# Side-chain replacements in a minibinder against TraB

A histidine, facing the second helix of the starting minibinder, stood out at the site on TraB, a conjugal transfer protein from Streptomyces. Glutamates lay to one side of it, and a leucine-rich surface ran alongside, under the binder's third helix. All structures and binding effects described here were computed, not measured.

Target sequence: MPLTGISQFPRDSLDELDESAREIAGLFIHIATAAAYADRETTGRPGQTDEATQRRVTALTRVAGTVGRALADLGEAVAHAGGLHQVARLPRSSERAKTERSLRTALDDRLDSARRHLHEAGRQLYADTERLTPPRTPRSAQAPSPVPVAPRPATPTATPRTH

Starting binder: DVIESLRKEKEKVKEASKTNSKKTSRKEIKKLIKKAKEASEKSKGNDKFQAIIIAIQLNILFLEL

In silico complex, binder last:
């Protein structure tokens, strides 16, 4: 049964906040582990120390750091949710309502910040993917099937982007 | 192609989240995050990066529900 509170903050989301924190913590561990494995692979194969491998380790550690900042944001969101829970135990007053609004704003700000950090982590890794992929020689063989869109009914707005 | 399959599943789960209950959506996203992490472990180079990006995108979706 979900925890139902009298408080104005979304009590039902406390379990969801916990789940989100756990998933992001697991993501952080996964990426950090991948970085460590890539580093050990370099060390275990003398003569395989090239710039691409070092860039892969750097990319993964950087992305792990950004995900770690999202996790820290969720940790602060949990603290604010705990504050809302404590304040909800007090008698109603204008001071209590003011504190509840402040904590709710801080909670929402931390969730927004966590989302921004995850978006940044994805952009960081995408950019590193582009840098680690050798530039393709000019060949039409890499073009996505640029077939006529005749089988697509009534979709005139699909415009392929020039890369 | 494992990465393209993961992308298609992500889009299906994202679209389904518009009509499914929050509980169902969170369960399906968690399954797919695990699958993306497993694909990352089995992949090398750019495919590993793409699998991790998909896992990140799924965590964003999970946080948004």
């Amino acid at each position: 049964m979900p925890l139902t509170g009298i408080s104005q903050f979304p009590r039902d989301s406390l379990d969801e906040l916990d789940e989100s924190a756990r998933e992001i913590a697991g993501l952080f561990i996964h990426i950090a582990t991948a970085a460590a494995y890539a580093d050990r692979e370099t060390t275990g194969r003398p003569g395989q120390t090239d710039e691409a491998t070092q860039r892969r380790v750097t990319a993964l550690t950087r992305v792990a750091g950004t995900v770690g900042r999202a996790l820290a944001d969720l940790g602060e969101a949990v603290a604010h949710a705990g504050g809302l829970h404590q304040v909800a135990r007090l008698p109603r007053s204008s001071e209590r309502a003011k504190t509840e609004r402040s904590l709710r704003t801080a909670l929402d700000d931390r969730l927004d910040s966590a989302r921004r950090h995850l978006h940044e982590a994805g952009r960081q890794l995408y950019a590193d993917t582009e840098r680690l992929t050798p530039p393709r020689t000019p060949r039409s063989a890499q073009a996505p099937s640029p077939v006529p869109v005749a089988p697509r009914p009534a979709t005139p707005t699909a415009t392929p982007r020039t890369h | 192609d494992v990465i393209e399959s993961l992308r298609k599943e992500k889009e299906k789960v994202k679209e389904a989240s518009k009509t499914n209950s929050k509980k169902t959506s969170r369960k399906e996203i968690k399954k797919l995050i695990k699958k993306a992490k497993e694909a990352s472990e089995k992949s090398k180079g750019n495919d590993k990066f793409q699998a991790i990006i998909i896992a990140i995108q799924l965590n964003i979706l999970f946080l948004e529900l």

Each variant was compared with the parent sequence, meaning the best design up to that point.

## Variant 1: K37->L and N46->K

Together, K37->L in helix 2 and N46->K in helix 3 were predicted to enhance affinity. Leucine kept lysine's packing against target H30, without the charge. K46 still lay against target T129 but lacked asparagine's hydrogen bond to T133. Elsewhere, the backbone of binder L63 gained a hydrogen bond to target R115. Neither replacement could be credited alone, and both entered the parent sequence.

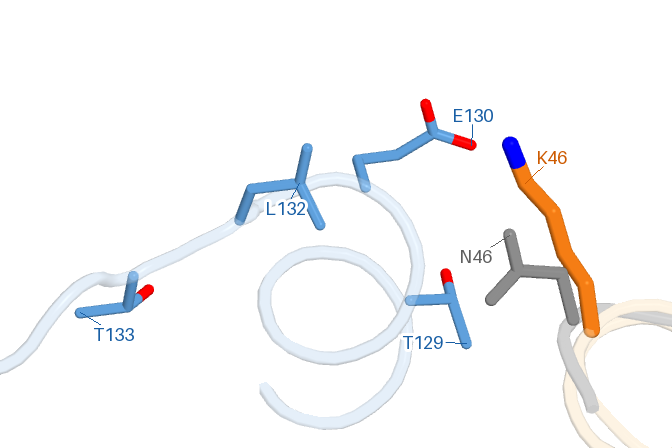
N46->K near target T129 and T133, with the old side chain gray, the new one orange and target residues blue. Throughout, dashed lines are the polar contacts of just the one model drawn; the discussion ignores those that don't recur across predictions.

## Variant 2: R26->N

R26->N, in helix 2, was predicted to reduce affinity. Arginine had formed a salt bridge with target E19 and hydrogen bonds to S20 and the E16 backbone. Asparagine only grazed E19, probably being too short and lacking the charge this acidic patch favored. R26 stayed.

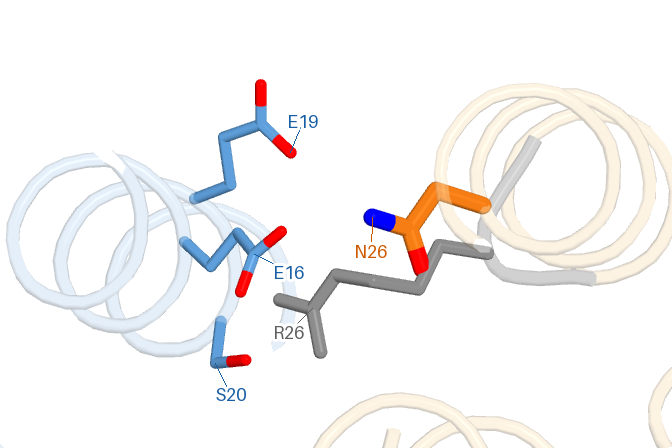
R26->N beside target E16, E19 and S20.

## Variant 3: F62->W

With F62->W, near the end of helix 3, the binder's modelled hold was far weaker. Phenylalanine had rested on target E19, S20 and E23. The variant could not be placed reliably, so crowding by the larger ring remained a guess. It was dropped.

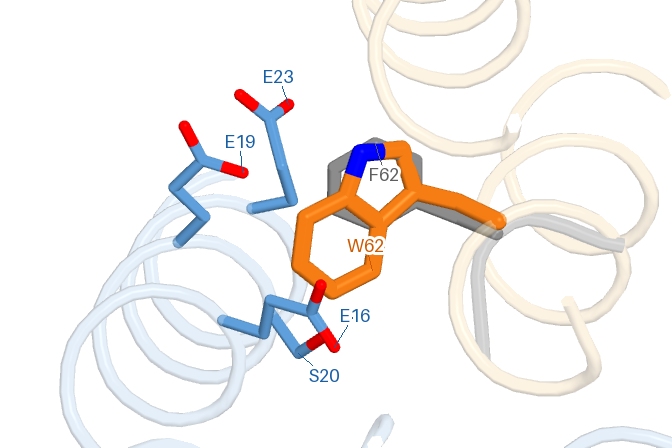
F62->W, with the variant laid onto the earlier design's pose, near target E19, S20 and E23.

## Variant 4: F49->L

After F49->L, early in helix 3, the binder was expected to bind more loosely. Leucine kept phenylalanine's contacts with target R56, L60 and L125 but lost A59 and T129. A smaller side chain apparently covered this broad patch less well, and F49 was retained.

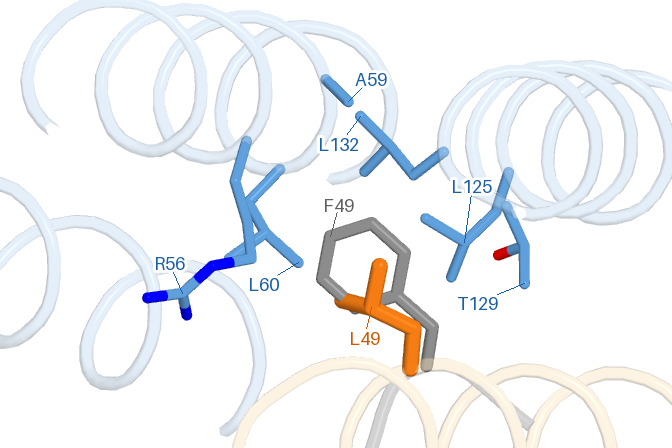
F49->L among target R56, A59, L60, L125 and T129.

## Variant 5: F49->M and F62->Y

For F49->M with F62->Y, the computed verdict was a large impairment. M49 kept the ring's contacts except target A59. Y62 hydrogen-bonded to target E19, while binder R26 and K30 both lost their salt bridges to it. The hydroxyl may have disturbed that network, but the two effects could not be separated. Neither replacement was kept.

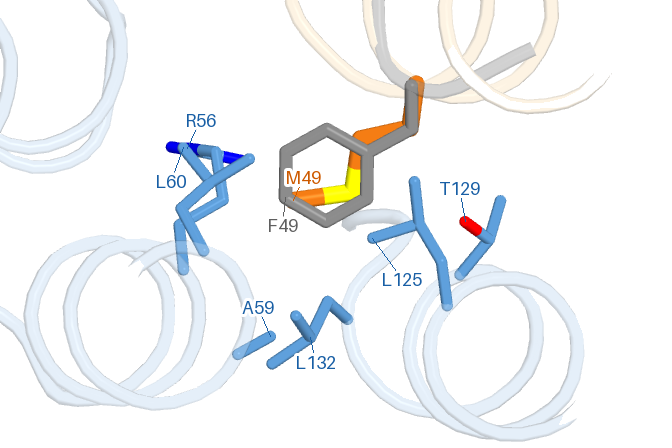
F49->M among target R56, L60, L125 and T129.

## Variant 6: F62->M

The predicted call on F62->M was far better. Methionine packed against target E19 and E23, giving up phenylalanine's contact with S20. Binder N59 gained target I24, while a few contacts elsewhere disappeared. These shifts did not explain so large a gain, though a slim, flexible chain may fit along the glutamates more easily than a ring. M62 joined the parent sequence.

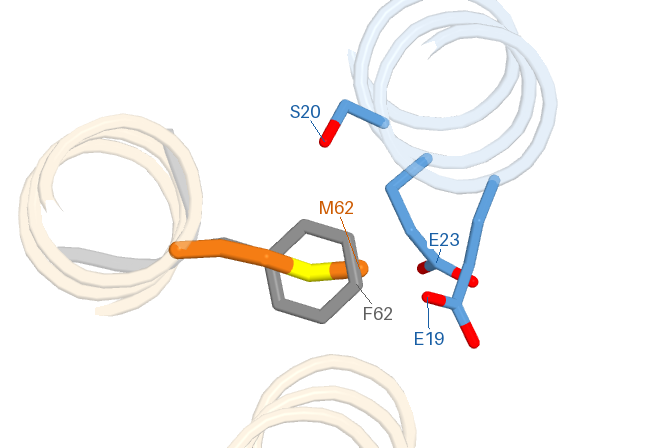
F62->M against target E19, S20 and E23.

## Variant 7: I52->L and M62->F

I52->L with M62->F, both in helix 3, was a strongly affinity-reducing change in the model. I52 had sat against target H30, I31 and L125, and M62 against E19 and E23. No trustworthy pose emerged. Restoring phenylalanine undid the previous gain, so leucine's own cost was unknown. Both were discarded.

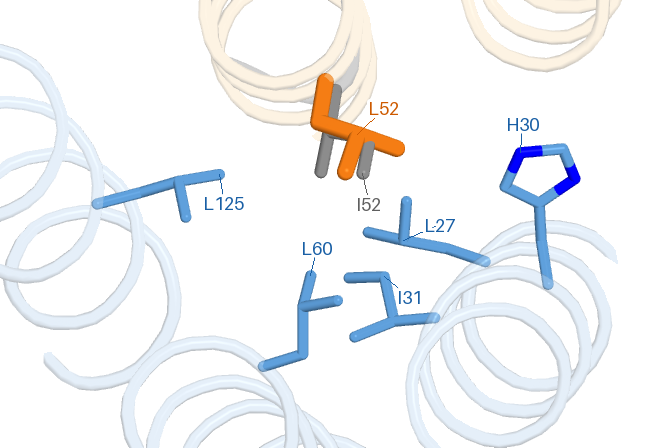
I52->L near target H30, I31 and L125.

## Variant 8: F49->Y

F49->Y was predicted to enhance affinity over the parent sequence. Tyrosine kept the ring's packing on target L60, L125, D128, T129 and L132 and let go of R56 and A59, while binder E64 regained contact with target R115. A polar-tipped ring may suit this partly polar patch, although no new hydrogen bond appeared. Y49 was carried forward.

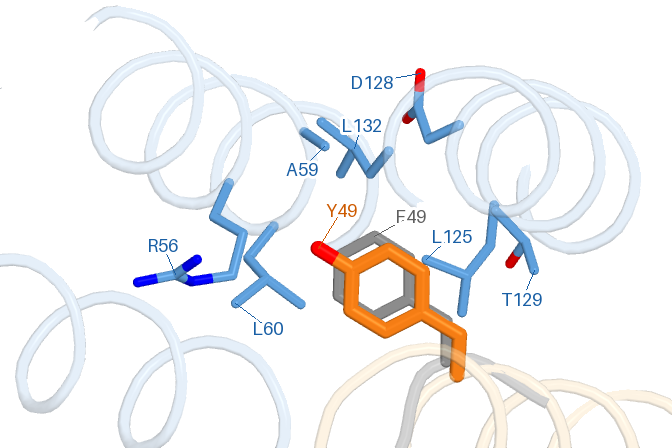
F49->Y among target L60, L125, D128, T129 and L132.

## Variant 9: I53->F and L63->K

With I53->F and L63->K in helix 3, the predicted hold was much weaker. F53 added target G122 to isoleucine's contacts with L125 and Y126. K63 left leucine's pocket of target L74, A114 and R115 for S20 and I24. Vacating that largely nonpolar pocket was a plausible cause, but F53 may have contributed. Neither was adopted.

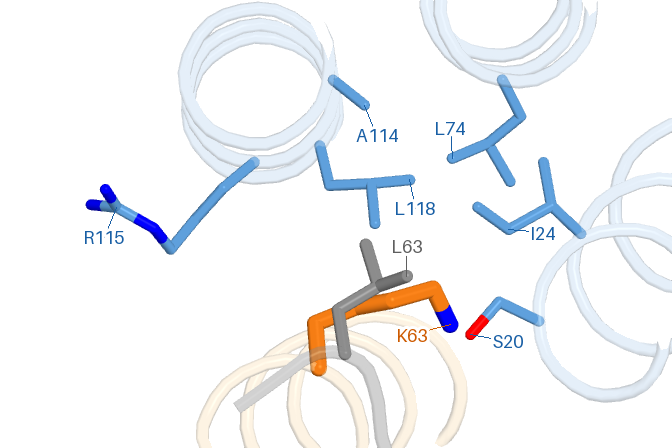
L63->K near target S20, I24, L74, A114 and R115.

## Variant 10: K46->N

After K46->N, the binder was expected to bind about as before. Lysine had packed on target T129 and T133, which asparagine scarcely reached. This tolerated reversal hinted that L37 had supplied the first variant's gain, although the parent sequence had since changed. K46 remained.

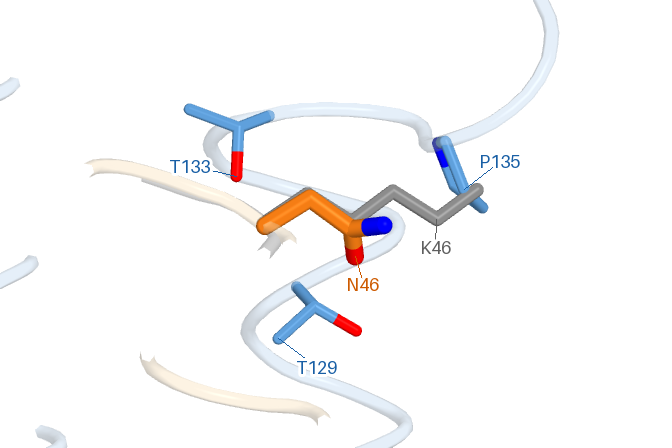
K46->N beside target T129 and T133.

## Variant 11: M62->Y and L63->Y

For M62->Y with L63->Y, the modelled verdict was severe impairment. Methionine had lain along target E19 and E23, and leucine against L74, A114 and R115. The variant had no dependable pose. Neighboring rings may have been too bulky here, and the pair was rejected.

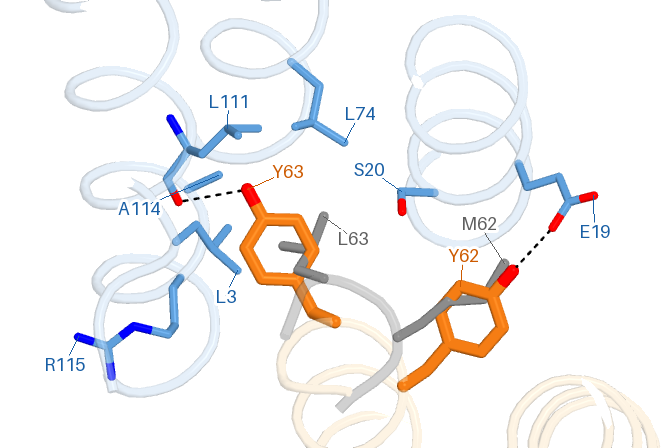
M62->Y and L63->Y near target E19, S20, L74, A114 and R115.

## Variant 12: I52->V and L63->Q

The computed call on I52->V with L63->Q was far worse. The binder could not be positioned with confidence. Valine offered less bulk against target H30, I31 and L125, and glutamine brought a polar amide to the site by L74 and A114. Either could have been responsible, and neither was kept.

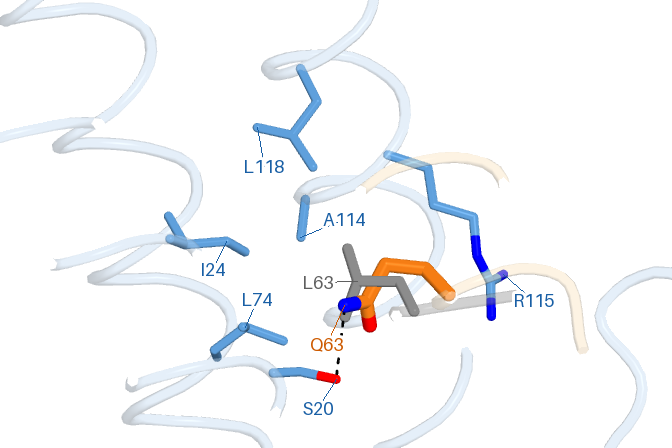
L63->Q near target L74, A114 and R115.

## Variant 13: I56->V

I56->V, midway along helix 3, was predicted to be an affinity-neutral change. Valine kept target L27 and L118 but lost isoleucine's contacts with A121 and G122, suggesting that the leucines mattered more. The parent sequence kept I56.

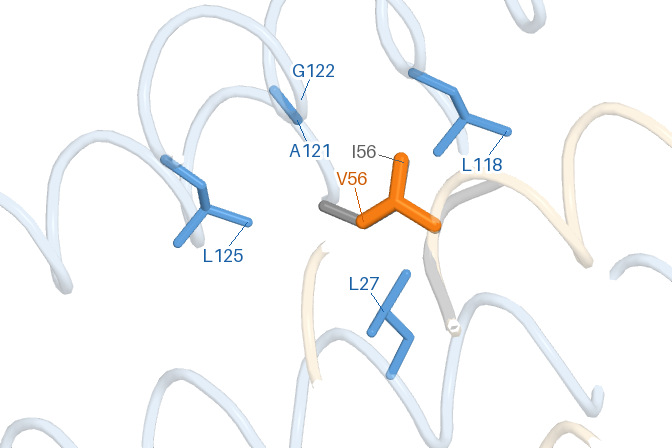
I56->V among target L27, L118, A121 and G122.

## Variant 14: N59->A

N59->A, in helix 3, was predicted to reduce affinity. Asparagine had packed against target E23 and I24, whereas alanine only brushed I24, L27 and L118. Binder I33 also lost target E23. A methyl group probably left the space underfilled, and N59 stayed.

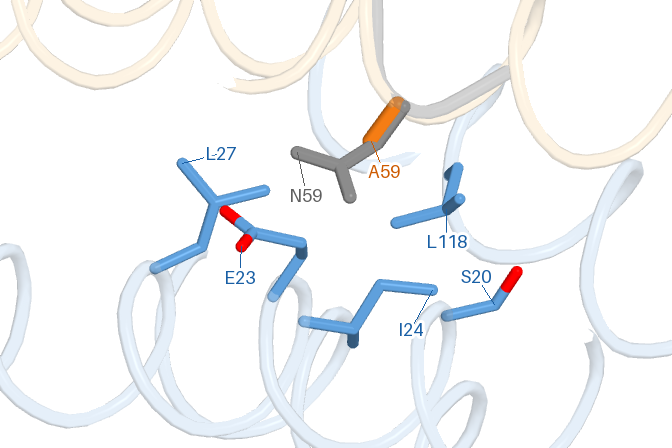
N59->A near target E23, I24, L27 and L118.

## Variant 15: K46->Q

In the K46->Q variant, the modelled hold was essentially unchanged. Glutamine kept lysine's packing on target T129 and hydrogen-bonded to T133. At this edge of the site, such a bond may simply replace one to water. It was not adopted.

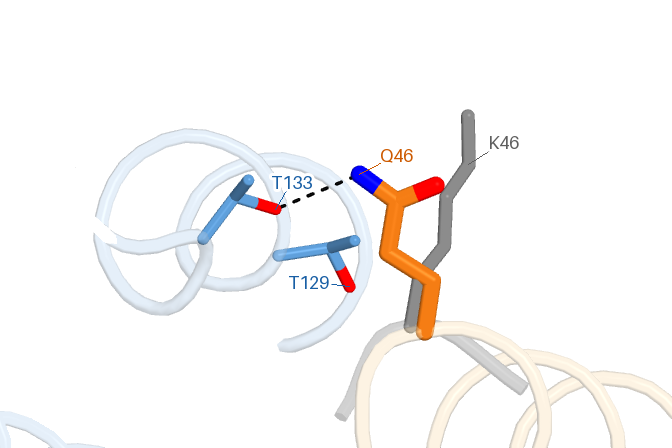
K46->Q beside target T129 and T133.

## Variant 16: Q50->Y

After Q50->Y, in helix 3, the binder was expected to bind much as before. Glutamine had hardly reached target T129, while tyrosine packed on Y126 and T129 and hydrogen-bonded to E130. The contacts did not explain the lack of benefit. Q50 was retained.

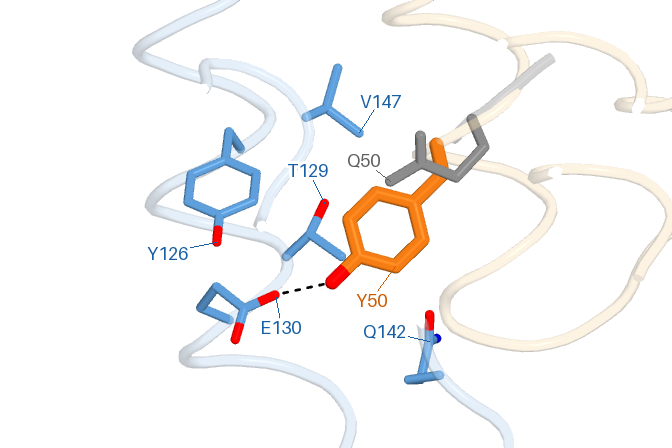
Q50->Y near target Y126, T129 and E130.

## Variant 17: E64->R

For E64->R, at the end of helix 3, the predicted verdict was no real change. Like glutamate, arginine packed on target R115. It added a hydrogen bond to H119 but brought positive charges together, and these effects may have cancelled. E64 stayed.

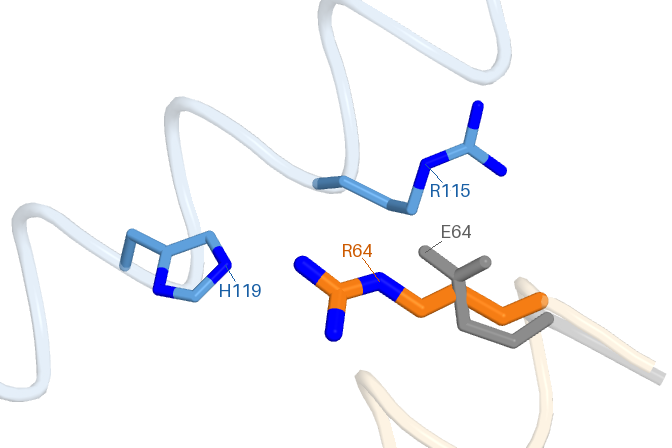
E64->R beside target R115 and H119.

## Variant 18: L63->F

The modelled call on L63->F was far worse. Phenylalanine kept leucine's contacts with target L74, A114 and R115 and added I24 and L118. This lone replacement suggested that the pocket demanded a particular size and shape, beyond nonpolar character. L63 was kept.

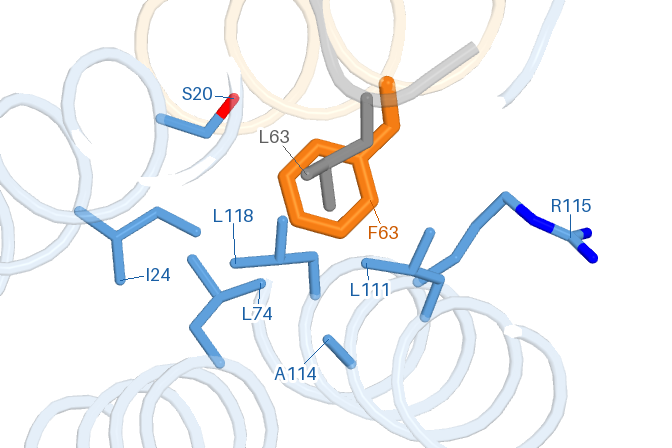
L63->F among target I24, L74, A114, R115 and L118.

## Variant 19: K46->V

K46->V was computed to be an affinity-neutral change. Valine packed on target T129 and T133, as lysine had, and also on L132. Charged, polar and nonpolar side chains thus all seemed acceptable here. The parent sequence stood.

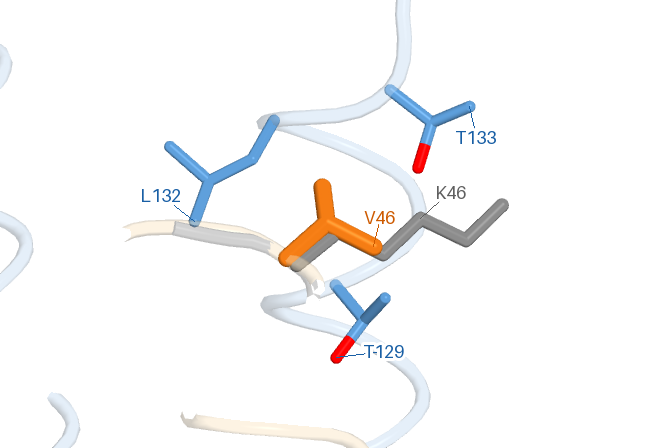
K46->V beside target T129, L132 and T133.

## The resulting design

The best design was variant 8, which carried K37->L, N46->K, F49->Y and F62->M. It was predicted to bind far better than the start, with a confidently modelled interface.

Final binder: DVIESLRKEKEKVKEASKTNSKKTSRKEIKKLIKKALEASEKSKGKDKYQAIIIAIQLNILMLEL

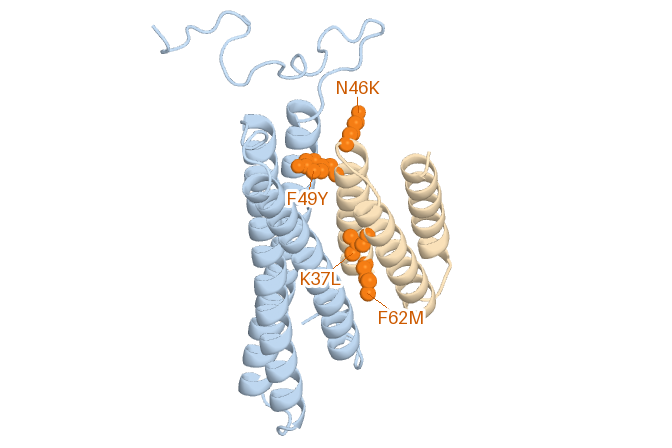
The whole final complex, with the target pale blue, the binder pale orange and side chains that differ from the start as orange spheres.

## What the target wanted

The predictions favored a largely nonpolar face on binder helix 3. Position 49 did best with an aromatic ring over target L60, L125 and T129, tyrosine above phenylalanine. Flexible methionine was preferred at 62, along target E19 and E23, and leucine at 63, against L74, A114 and R115. Binder I52, I53, I56 and I60 lined the surface between, although I52 and I53 were never varied alone and I60 was never varied. Position 59 favored asparagine over alanine.

On helix 2, the predictions favored long, positive R26 at the target's acidic patch, where binder K30 also formed a salt bridge. They tentatively favored L37 against target H30.

The replacements to avoid were rings at 62 or 63 and smaller side chains at 26, 49 or 59. Polar residues at 63 also fared badly, though only in paired replacements. Positions 46, 50 and 64 tolerated the changes tried, as did 56 with valine, and extra contacts at the edges brought no predicted gain in affinity.